# Fitting a minibinder to an NAD-dependent epimerase/dehydratase domain

The surface this binder covers is a patchwork of helices and loops, where charged side chains mingle with methionines and leucines. It belongs to an NAD-dependent epimerase/dehydratase domain-containing protein, and the binder is a 66-residue miniprotein with two helices. All structures and binding outcomes here are computed, with no experiment behind them.

Target sequence: MKKVFVTGGAGFIGSHIVDHLAEKGARVTVYDNFSAGKNIFLKSALATRRVKIVKGDVLNLKRMTAAMRGHDAVFHFAANADVRGGTKDTRVDLEQNTIATHRVLEAMRAARAKKLVFASSAVVYGEPQRFPTPEEYAGIQTSVYGASKLAGEAMIQAYGNYFGIRSWSFRFVSWIGERYTHGVVYDFVKKLRKNGKVLPVLGDGRQRKSYLYVKDGVEGIFRAITRGRGLSQIYNLGHRESMGVDRLARIVASEMDLHGVRIRHSGGVRGWVGDSPVVRLSTRRMSALGWSAQTKIEVGIRRTVRYLMETPEALAR

Starting binder: MSEEERAREEALDAIKRAYNYANFRAFMLGRNARNGYPPTPDELERLAEAIRRVRRLADEFQRRFG

A model of the two together, with the target as the first chain:
């Protein structure tokens, strides 16, 4: 990959992808509308002089196509960041995830880009009854977010068959690490900074999820690009282990040197409508490529808390 | 931007992050104490280490770019 187009390249995960590409000598165009993206995340990548920024929206087909010309690969990482908001406005995930993915594919056809890396999600499994959950599991959708990502995967597969666009779709677990912008660790740090006595935790405390350190995730993506075979490939990308939400909360409090924090559960089996209480994915496809997450979940969480301590502006949302 | 200018900016950023970290720990110790948990010796030492790191980075910056 010599010239790479990255949608959402100013975001948490996207900026680490941009860093890796630039370090490997690629020329990178970051395409971001900066609704959630941050210029500070691109500071290191811009210093390489291999990266340029085009401010734009993935829904703007003409602008995106013009910016994409001459690129051989596309990393589509732009998405709606607010997974919980789907019940308030059901169009956002349709527009920002499904329609946006179609626009990326149409821009790729017009620009003759032939390789697509897609940020999908474990949420496409809904609330699965099989653990560890394999990529073959047909999920009944429990959220518009999950439905919108699954629709994107399906459209990518069709474009592969019609037009020869080779793809790698990654069903992400929750990512953690430096440049972290939202999620359970962020929520807990913010809440504990405000109230060091009581930590409200959504759900009943029985939730368990896989958490993947950002550097391991980036390594996994590029391992699959290098060694993966097939026209339309789908990979679970996560830590083989999972962690309970209460243990995660205690690690966060411990890293902050807080004592006597009492966890208060809101109740119910899930944290919000459409939440999947258990996320434990089969990593067998990634393991067959010689990849596994090397960072223990606790270590990744502690690094994430330290990042937030070092970057107080991240908490001023 | 020259390599020296980049190195200077990276060093300033490291100082800022170290300062922010020390300040955050101090804030949490104060909050914890108000909640009935005065600082332990280990917690005070971790804060002291964070402050010493700020000083070391500032001294290194002065030697390299002063």

The binder's first helix supplies most of the interface, helped by the connecting loop and the second helix. Each design makes replacements in the current lead, the best binder so far, beginning with the starting sequence.

## Arg17Lys, Met28Ile, Arg31Glu and Arg46Asn

Q: With these replacements, would you expect a stronger or weaker binder?

A: Weaker, by prediction, so the starting design stays. Glu31 loses the hydrogen bonds that arginine makes to the backbone of target Arg193 and Lys194, and Asn46 gives up a salt bridge to target Asp257. These losses may outweigh Ile28's broader packing. Lys17 still rests against target Glu310.

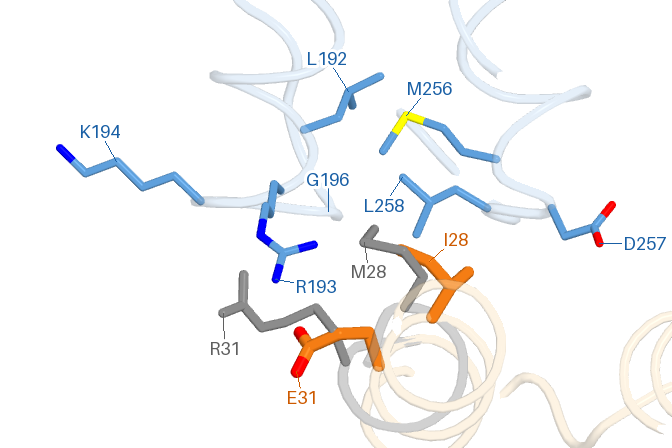
Met28Ile and Arg31Glu near target Arg193, Lys194 and Leu258, with old side chains gray, new ones orange and target residues blue. Throughout, dashed lines are the polar contacts of just the one model drawn; the text counts only contacts that most of the models share.

## Phe27Glu and Asn35Tyr

Q: Tighter or looser binding after this pair?

A: Tighter in the model, and this design becomes the current lead. Phe27 only grazes target Arg193, whereas the negatively charged Glu27 forms a salt bridge with it. Tyr35 keeps the contact with target Lys197 and adds Gly196. Either replacement could contribute.

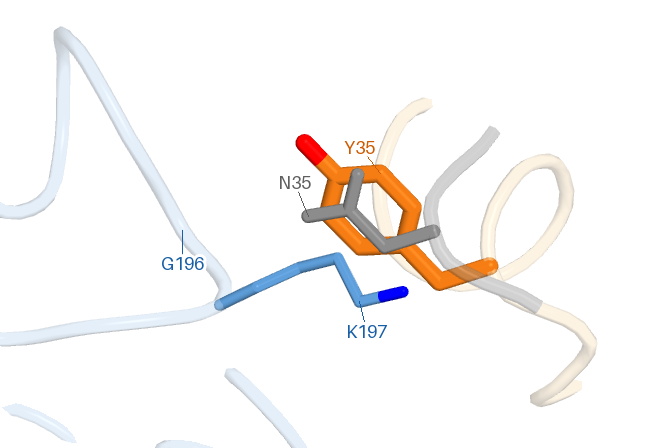
Asn35Tyr beside target Gly196 and Lys197.

## Arg6Phe and Tyr35Asn

Q: How does this design compare with the current lead?

A: It is predicted to outperform the lead, and both replacements carry forward. Arg6 sits near the similarly charged target Arg49, while Phe6 lies against target Lys43, Ser44 and Ala47. Binder Glu9 also gains a salt bridge to that lysine. Trading repulsion for packing plausibly helps, even as the restored Asn35 lets go of target Gly196.

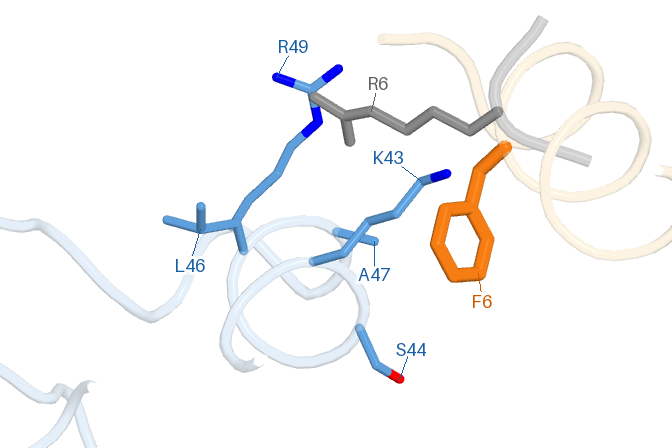
Arg6Phe among target Lys43, Ser44, Ala47 and Arg49.

## Ser2Tyr and Arg46Lys

Q: Does this design retain, exceed or fall short of the current lead's binding?

A: Its predicted binding falls short. Lys46 preserves the salt bridge to target Asp257. Tyr2 leans on target Arg49, which serine hardly reaches, but binder Met1 loses its backbone hydrogen bond to that arginine, possibly a poor exchange.

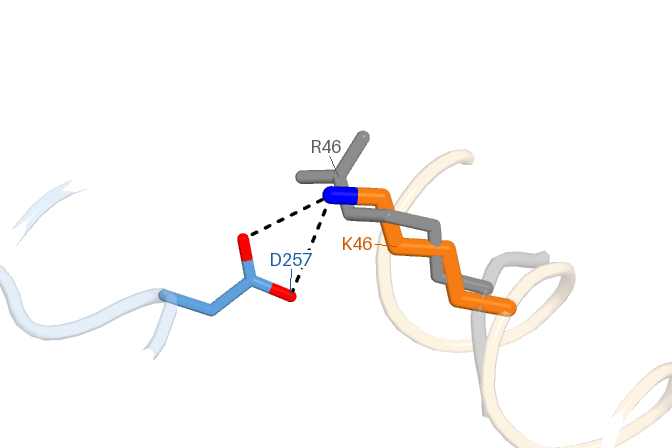
Arg46Lys beside target Asp257.

## Tyr21Arg and Arg31Trp

Q: Would you call the result a stronger or weaker binder?

A: Weaker, as computed. Arg21 gains a salt bridge to target Glu310, but loses tyrosine's contact with target Met309 and brings positive charge near target Arg306. Trp31 swaps a hydrogen bond to the target's Arg193 backbone for packing nearby. Binder Arg25 also loses its bonds to target Glu255, so several causes are possible.

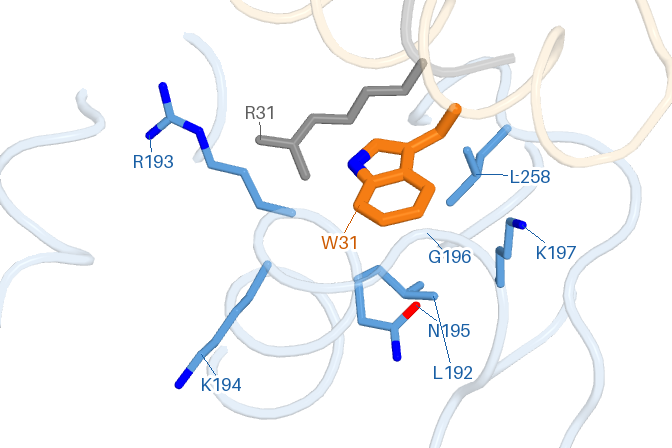
Arg31Trp near target Arg193, Asn195, Gly196, Lys197 and Leu258.

## Arg31Ala and Arg46Tyr

Q: Is binding tighter or looser without these arginines?

A: Neither, really, in the prediction, and the current lead stays. Ala31 drops the hydrogen bond to the target's Arg193 backbone, and Tyr46 drops the salt bridge to target Asp257. Neither arginine appears essential, although new packing of binder Met28 against target Arg193 may compensate.

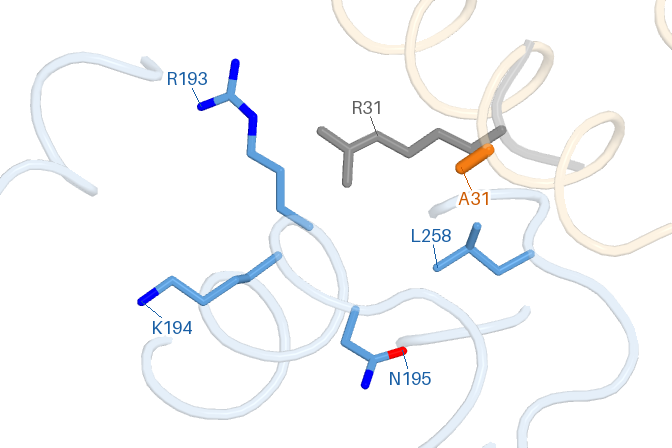
Arg31Ala near target Arg193 and Leu258.

## Glu27Phe, Arg34Glu, Tyr37Arg and Glu43Gln

Q: How do these replacements fare against the current lead?

A: The design is expected to underperform it. Phe27 touches target Arg193 but cannot form the salt bridge, and Arg37 keeps target His259 while losing Gly260. Gln43 adds a hydrogen bond to the target's Asp257 backbone, apparently too little to compensate. Binder position 34 makes no lasting contact either way.

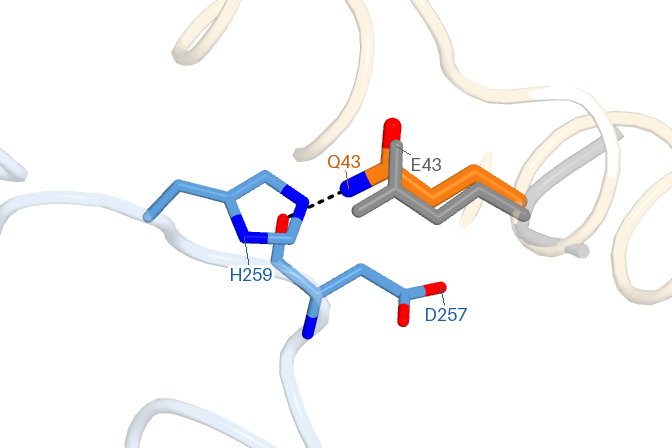
Glu43Gln beside target Asp257 and His259.

## Phe24Arg and Arg25Tyr

Q: Does this pair match, beat or trail the current lead?

A: It trails far behind in predicted binding. In the lead, Phe24 nestles against target Arg193, Met256 and Met309, while Arg25 pairs with target Glu255 and Asp257. The new design has no reliable modelled placement, so its contacts are unknown. Putting charge into a largely oily site while removing the partner of those acids is a plausible cause.

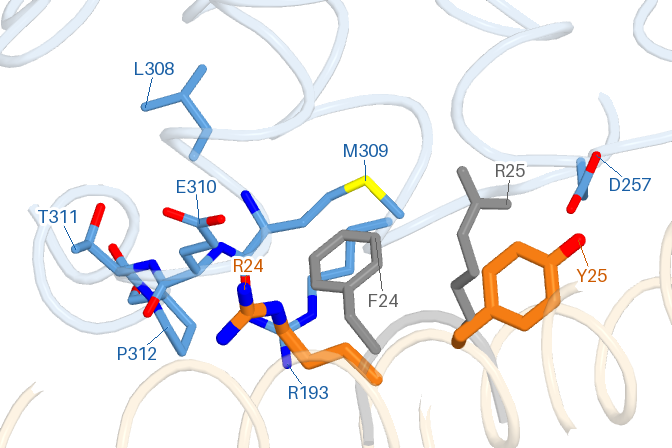
Phe24Arg and Arg25Tyr laid onto the earlier design's pose, near target Arg193, Asp257 and Met309.

## Asn32Phe and Tyr37Gln

Q: Would these replacements make a stronger or weaker binder?

A: Much weaker, by prediction. Asn32 hydrogen-bonds to the backbone of target Asp257 and His259, which a phenylalanine side chain cannot do. Phe32 instead meets target Asn195, Gly196 and Leu258, while position 37 leaves target His259 and Gly260 for Lys197. Distant binder residues Met1 and Phe6 lose contacts too, suggesting that the whole binder shifts.

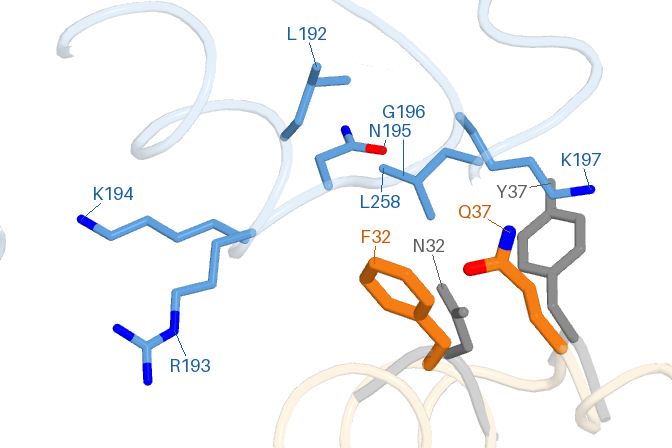
Asn32Phe and Tyr37Gln near target Asn195, Gly196, Lys197 and Leu258, with the old binder laid onto the new pose.

## Asn35Lys and Gln62Arg

Q: Does binding tighten or loosen here?

A: Neither, as modelled, so the replacements are not kept. Lys35 still touches target Lys197 and adds hydrogen bonds to the backbone of target Gly196 and His259, while binder Glu43 loses its packing on that histidine. Binder position 62 stays out of steady contact. Extra hydrogen bonds need not improve a design.

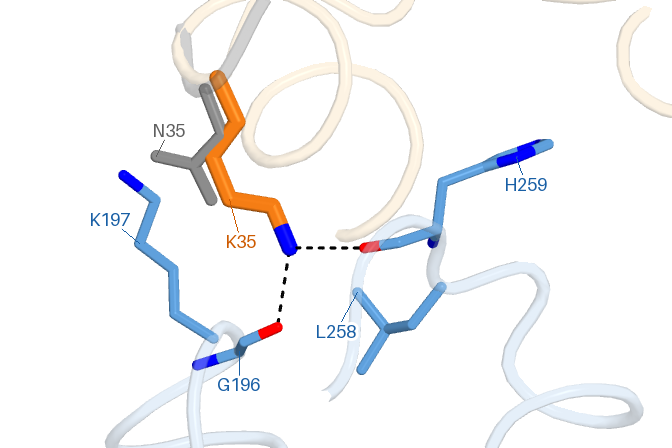
Asn35Lys beside target Gly196, Lys197 and His259.

## Ser2Thr, Glu10Met, Arg31Lys and Glu43Ala

Q: How does this set measure up to the current lead?

A: It is predicted to do better and becomes the current lead. Ala43 sacrifices a hydrogen bond to target His259 but removes a negative charge beside target Asp257, which may ease repulsion. Lys31 keeps the hydrogen bond to the target's Arg193 backbone and now also packs against that residue, as does binder Met28. Binder Phe24 reaches target Leu315, while Thr2 and Met10 make little or no contact. No single replacement can take the credit.

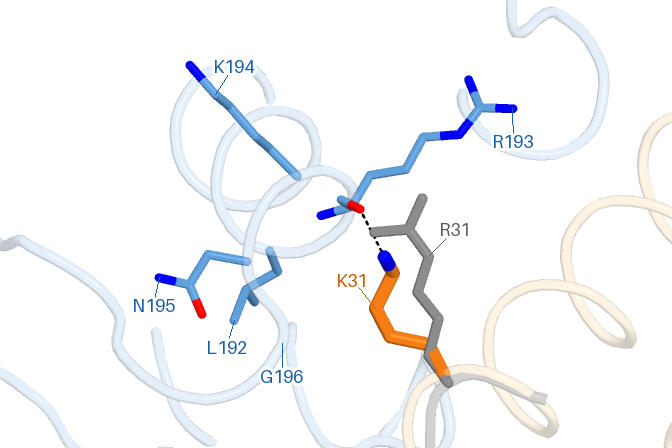
Arg31Lys near target Arg193 and Lys194.

## Lys31Gln, Ala33Pro, Ala43Lys and Asp59Ser

Q: Does this design retain, exceed or fall short of the current lead's binding?

A: It falls short in the prediction. The contacts do not explain why: Gln31 still bonds to the target's Arg193 backbone and adds Gly196, and Lys43 adds contact with target His259. Binder positions 33 and 59 have no steady partner, but Pro33 may strain the first helix because proline cannot donate a backbone hydrogen bond.

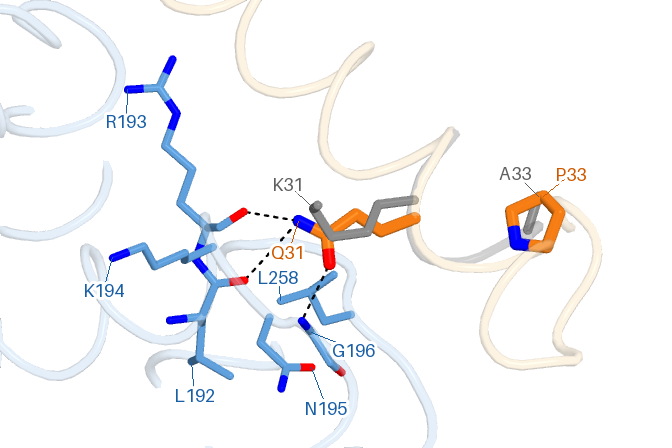
Lys31Gln and Ala33Pro with target Arg193, Gly196 and Leu258.

## Glu9Gln, Glu27Asp, Leu29Phe and Tyr37Gly

Q: Is the resulting binder stronger or weaker?

A: Weaker, as computed, and each replacement gives something up. Neutral Gln9 loses the salt bridge to target Lys43, and Asp27 loses hold of target Arg193. Phe29 no longer touches target Asp257, while Gly37 has no side chain to cover target His259 and Gly260.

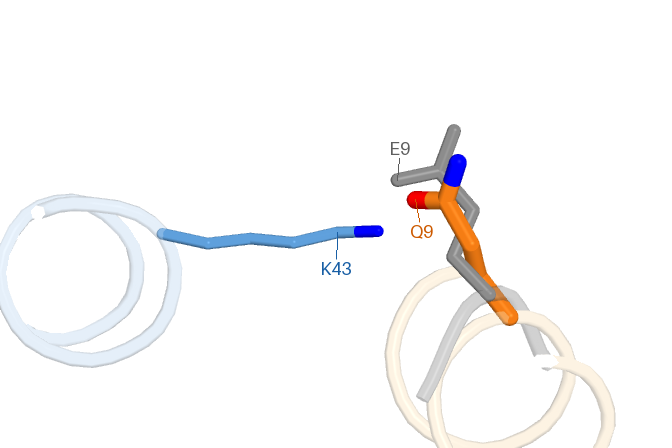
Glu9Gln beside target Lys43.

## Asn20Trp, Arg25Asn, Asn32Asp and Asn35Asp

Q: Tighter or looser binding after these replacements?

A: Far looser by prediction, with no dependable bound arrangement. In the current lead, Asn20, Arg25 and Asn32 hydrogen-bond to the target backbone at Glu310, Glu255 and His259, respectively, and Asn35 touches target Lys197. The replacements may disrupt these contacts, and they make the binder more negative near the target's acidic Glu255 and Asp257.

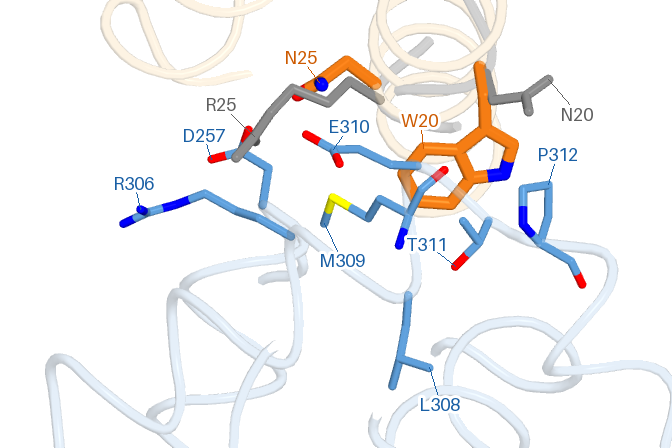
Asn20Trp and Arg25Asn laid onto the earlier design's pose, near target Asp257, Arg306, Glu310 and Pro312.

## Thr2Ile and Asn32Arg

Q: How does this pair perform relative to the current lead?

A: It is expected to underperform. Arg32 retains the hydrogen bond to the target's His259 backbone but loses asparagine's packing on target Leu258. Binder Tyr37 also comes away from target His259 and Gly260, perhaps displaced by the longer side chain. Ile2 merely brushes target Arg49.

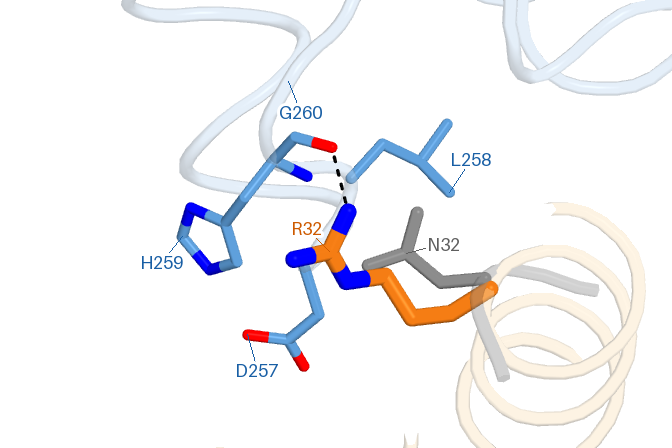
Asn32Arg beside target Leu258, His259 and Gly260.

## Glu27Asp and Lys31Arg

Q: Do these replacements equal, exceed or fall short of the current lead?

A: They fall short in modelled binding. Arg31 keeps the hydrogen bond to the target's Arg193 backbone without lysine's packing, and binder Phe24 loses target Leu315. Asp27 forms no salt bridge with target Arg193, probably because it is one carbon shorter than glutamate. Preserving charge does not guarantee preserving reach.

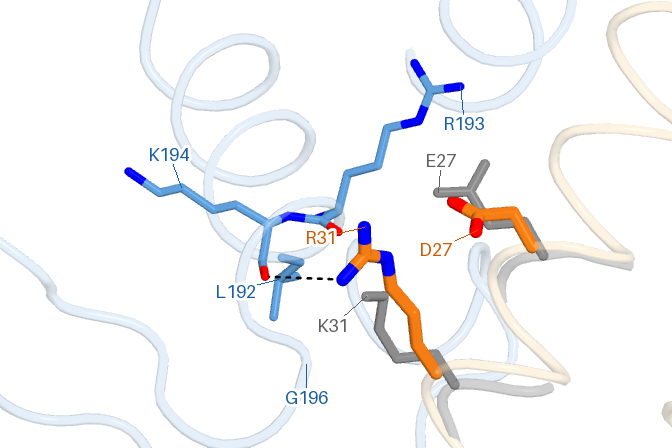
Lys31Arg and Glu27Asp near target Arg193 and Lys194.

## Arg17Lys, Lys31Met, Tyr37Arg and Asp42Glu

Q: Would you call this design a stronger or weaker binder?

A: Neither; predicted binding is comparable, and the current lead stays. Lys17 touches target Glu310 but loses the salt bridge. Met31 trades a hydrogen bond for wider packing across target Arg193, Gly196 and Leu258. Arg37 covers target His259 and Gly260 as tyrosine does, and binder position 42 makes no stable contact.

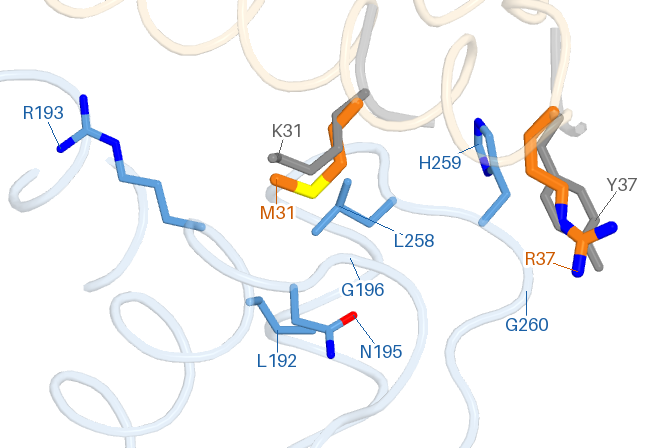
Lys31Met and Tyr37Arg near target Arg193, Leu258, His259 and Gly260.

## What this target wants from a binder

The best design carries Ser2Thr, Arg6Phe, Glu10Met, Phe27Glu, Arg31Lys and Glu43Ala. It is predicted to bind far better than the start, with a confidently modelled interface.

Best binder: MTEEEFAREMALDAIKRAYNYANFRAEMLGKNARNGYPPTPDALERLAEAIRRVRRLADEFQRRFG

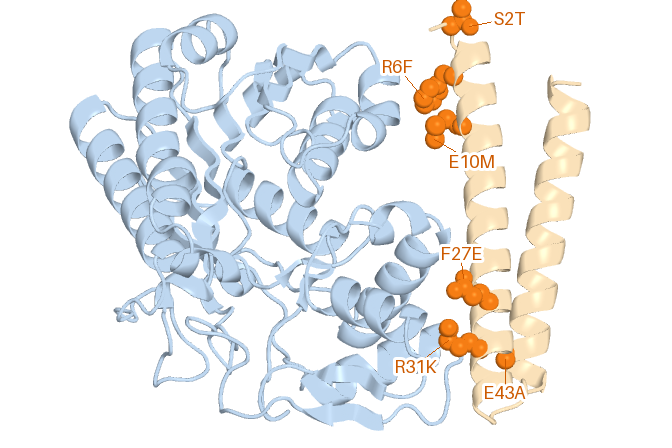
The whole complex, with the target pale blue, the binder pale orange and side chains that differ from the start as orange spheres.

The predictions favor a hydrophobic center, with binder Phe24 and Met28 covering target Met256, Leu258 and Met309. Around it, they favor Arg25 facing target Glu255 and Asp257, glutamates at binder positions 9 and 27 reaching target Lys43 and Arg193, and compact amides at binder positions 20 and 32 bonding to the target backbone. Because replacements come in groups, these individual roles remain inferences.

Toward the edges, the favored designs have phenylalanine at binder position 6 and alanine at 43, both removing like-charge neighbors. Binder position 37 appears to need a side chain that covers both target His259 and Gly260, as tyrosine usually does and arginine sometimes can. Binder positions 31, 35 and 46 tolerate some variety.

The predictions argue against shortening binder Glu27, placing proline in the first helix or enlarging Asn32. The largest computed losses all come in designs that replace Phe24, Arg25 or Asn32, making these the binder residues most worth preserving.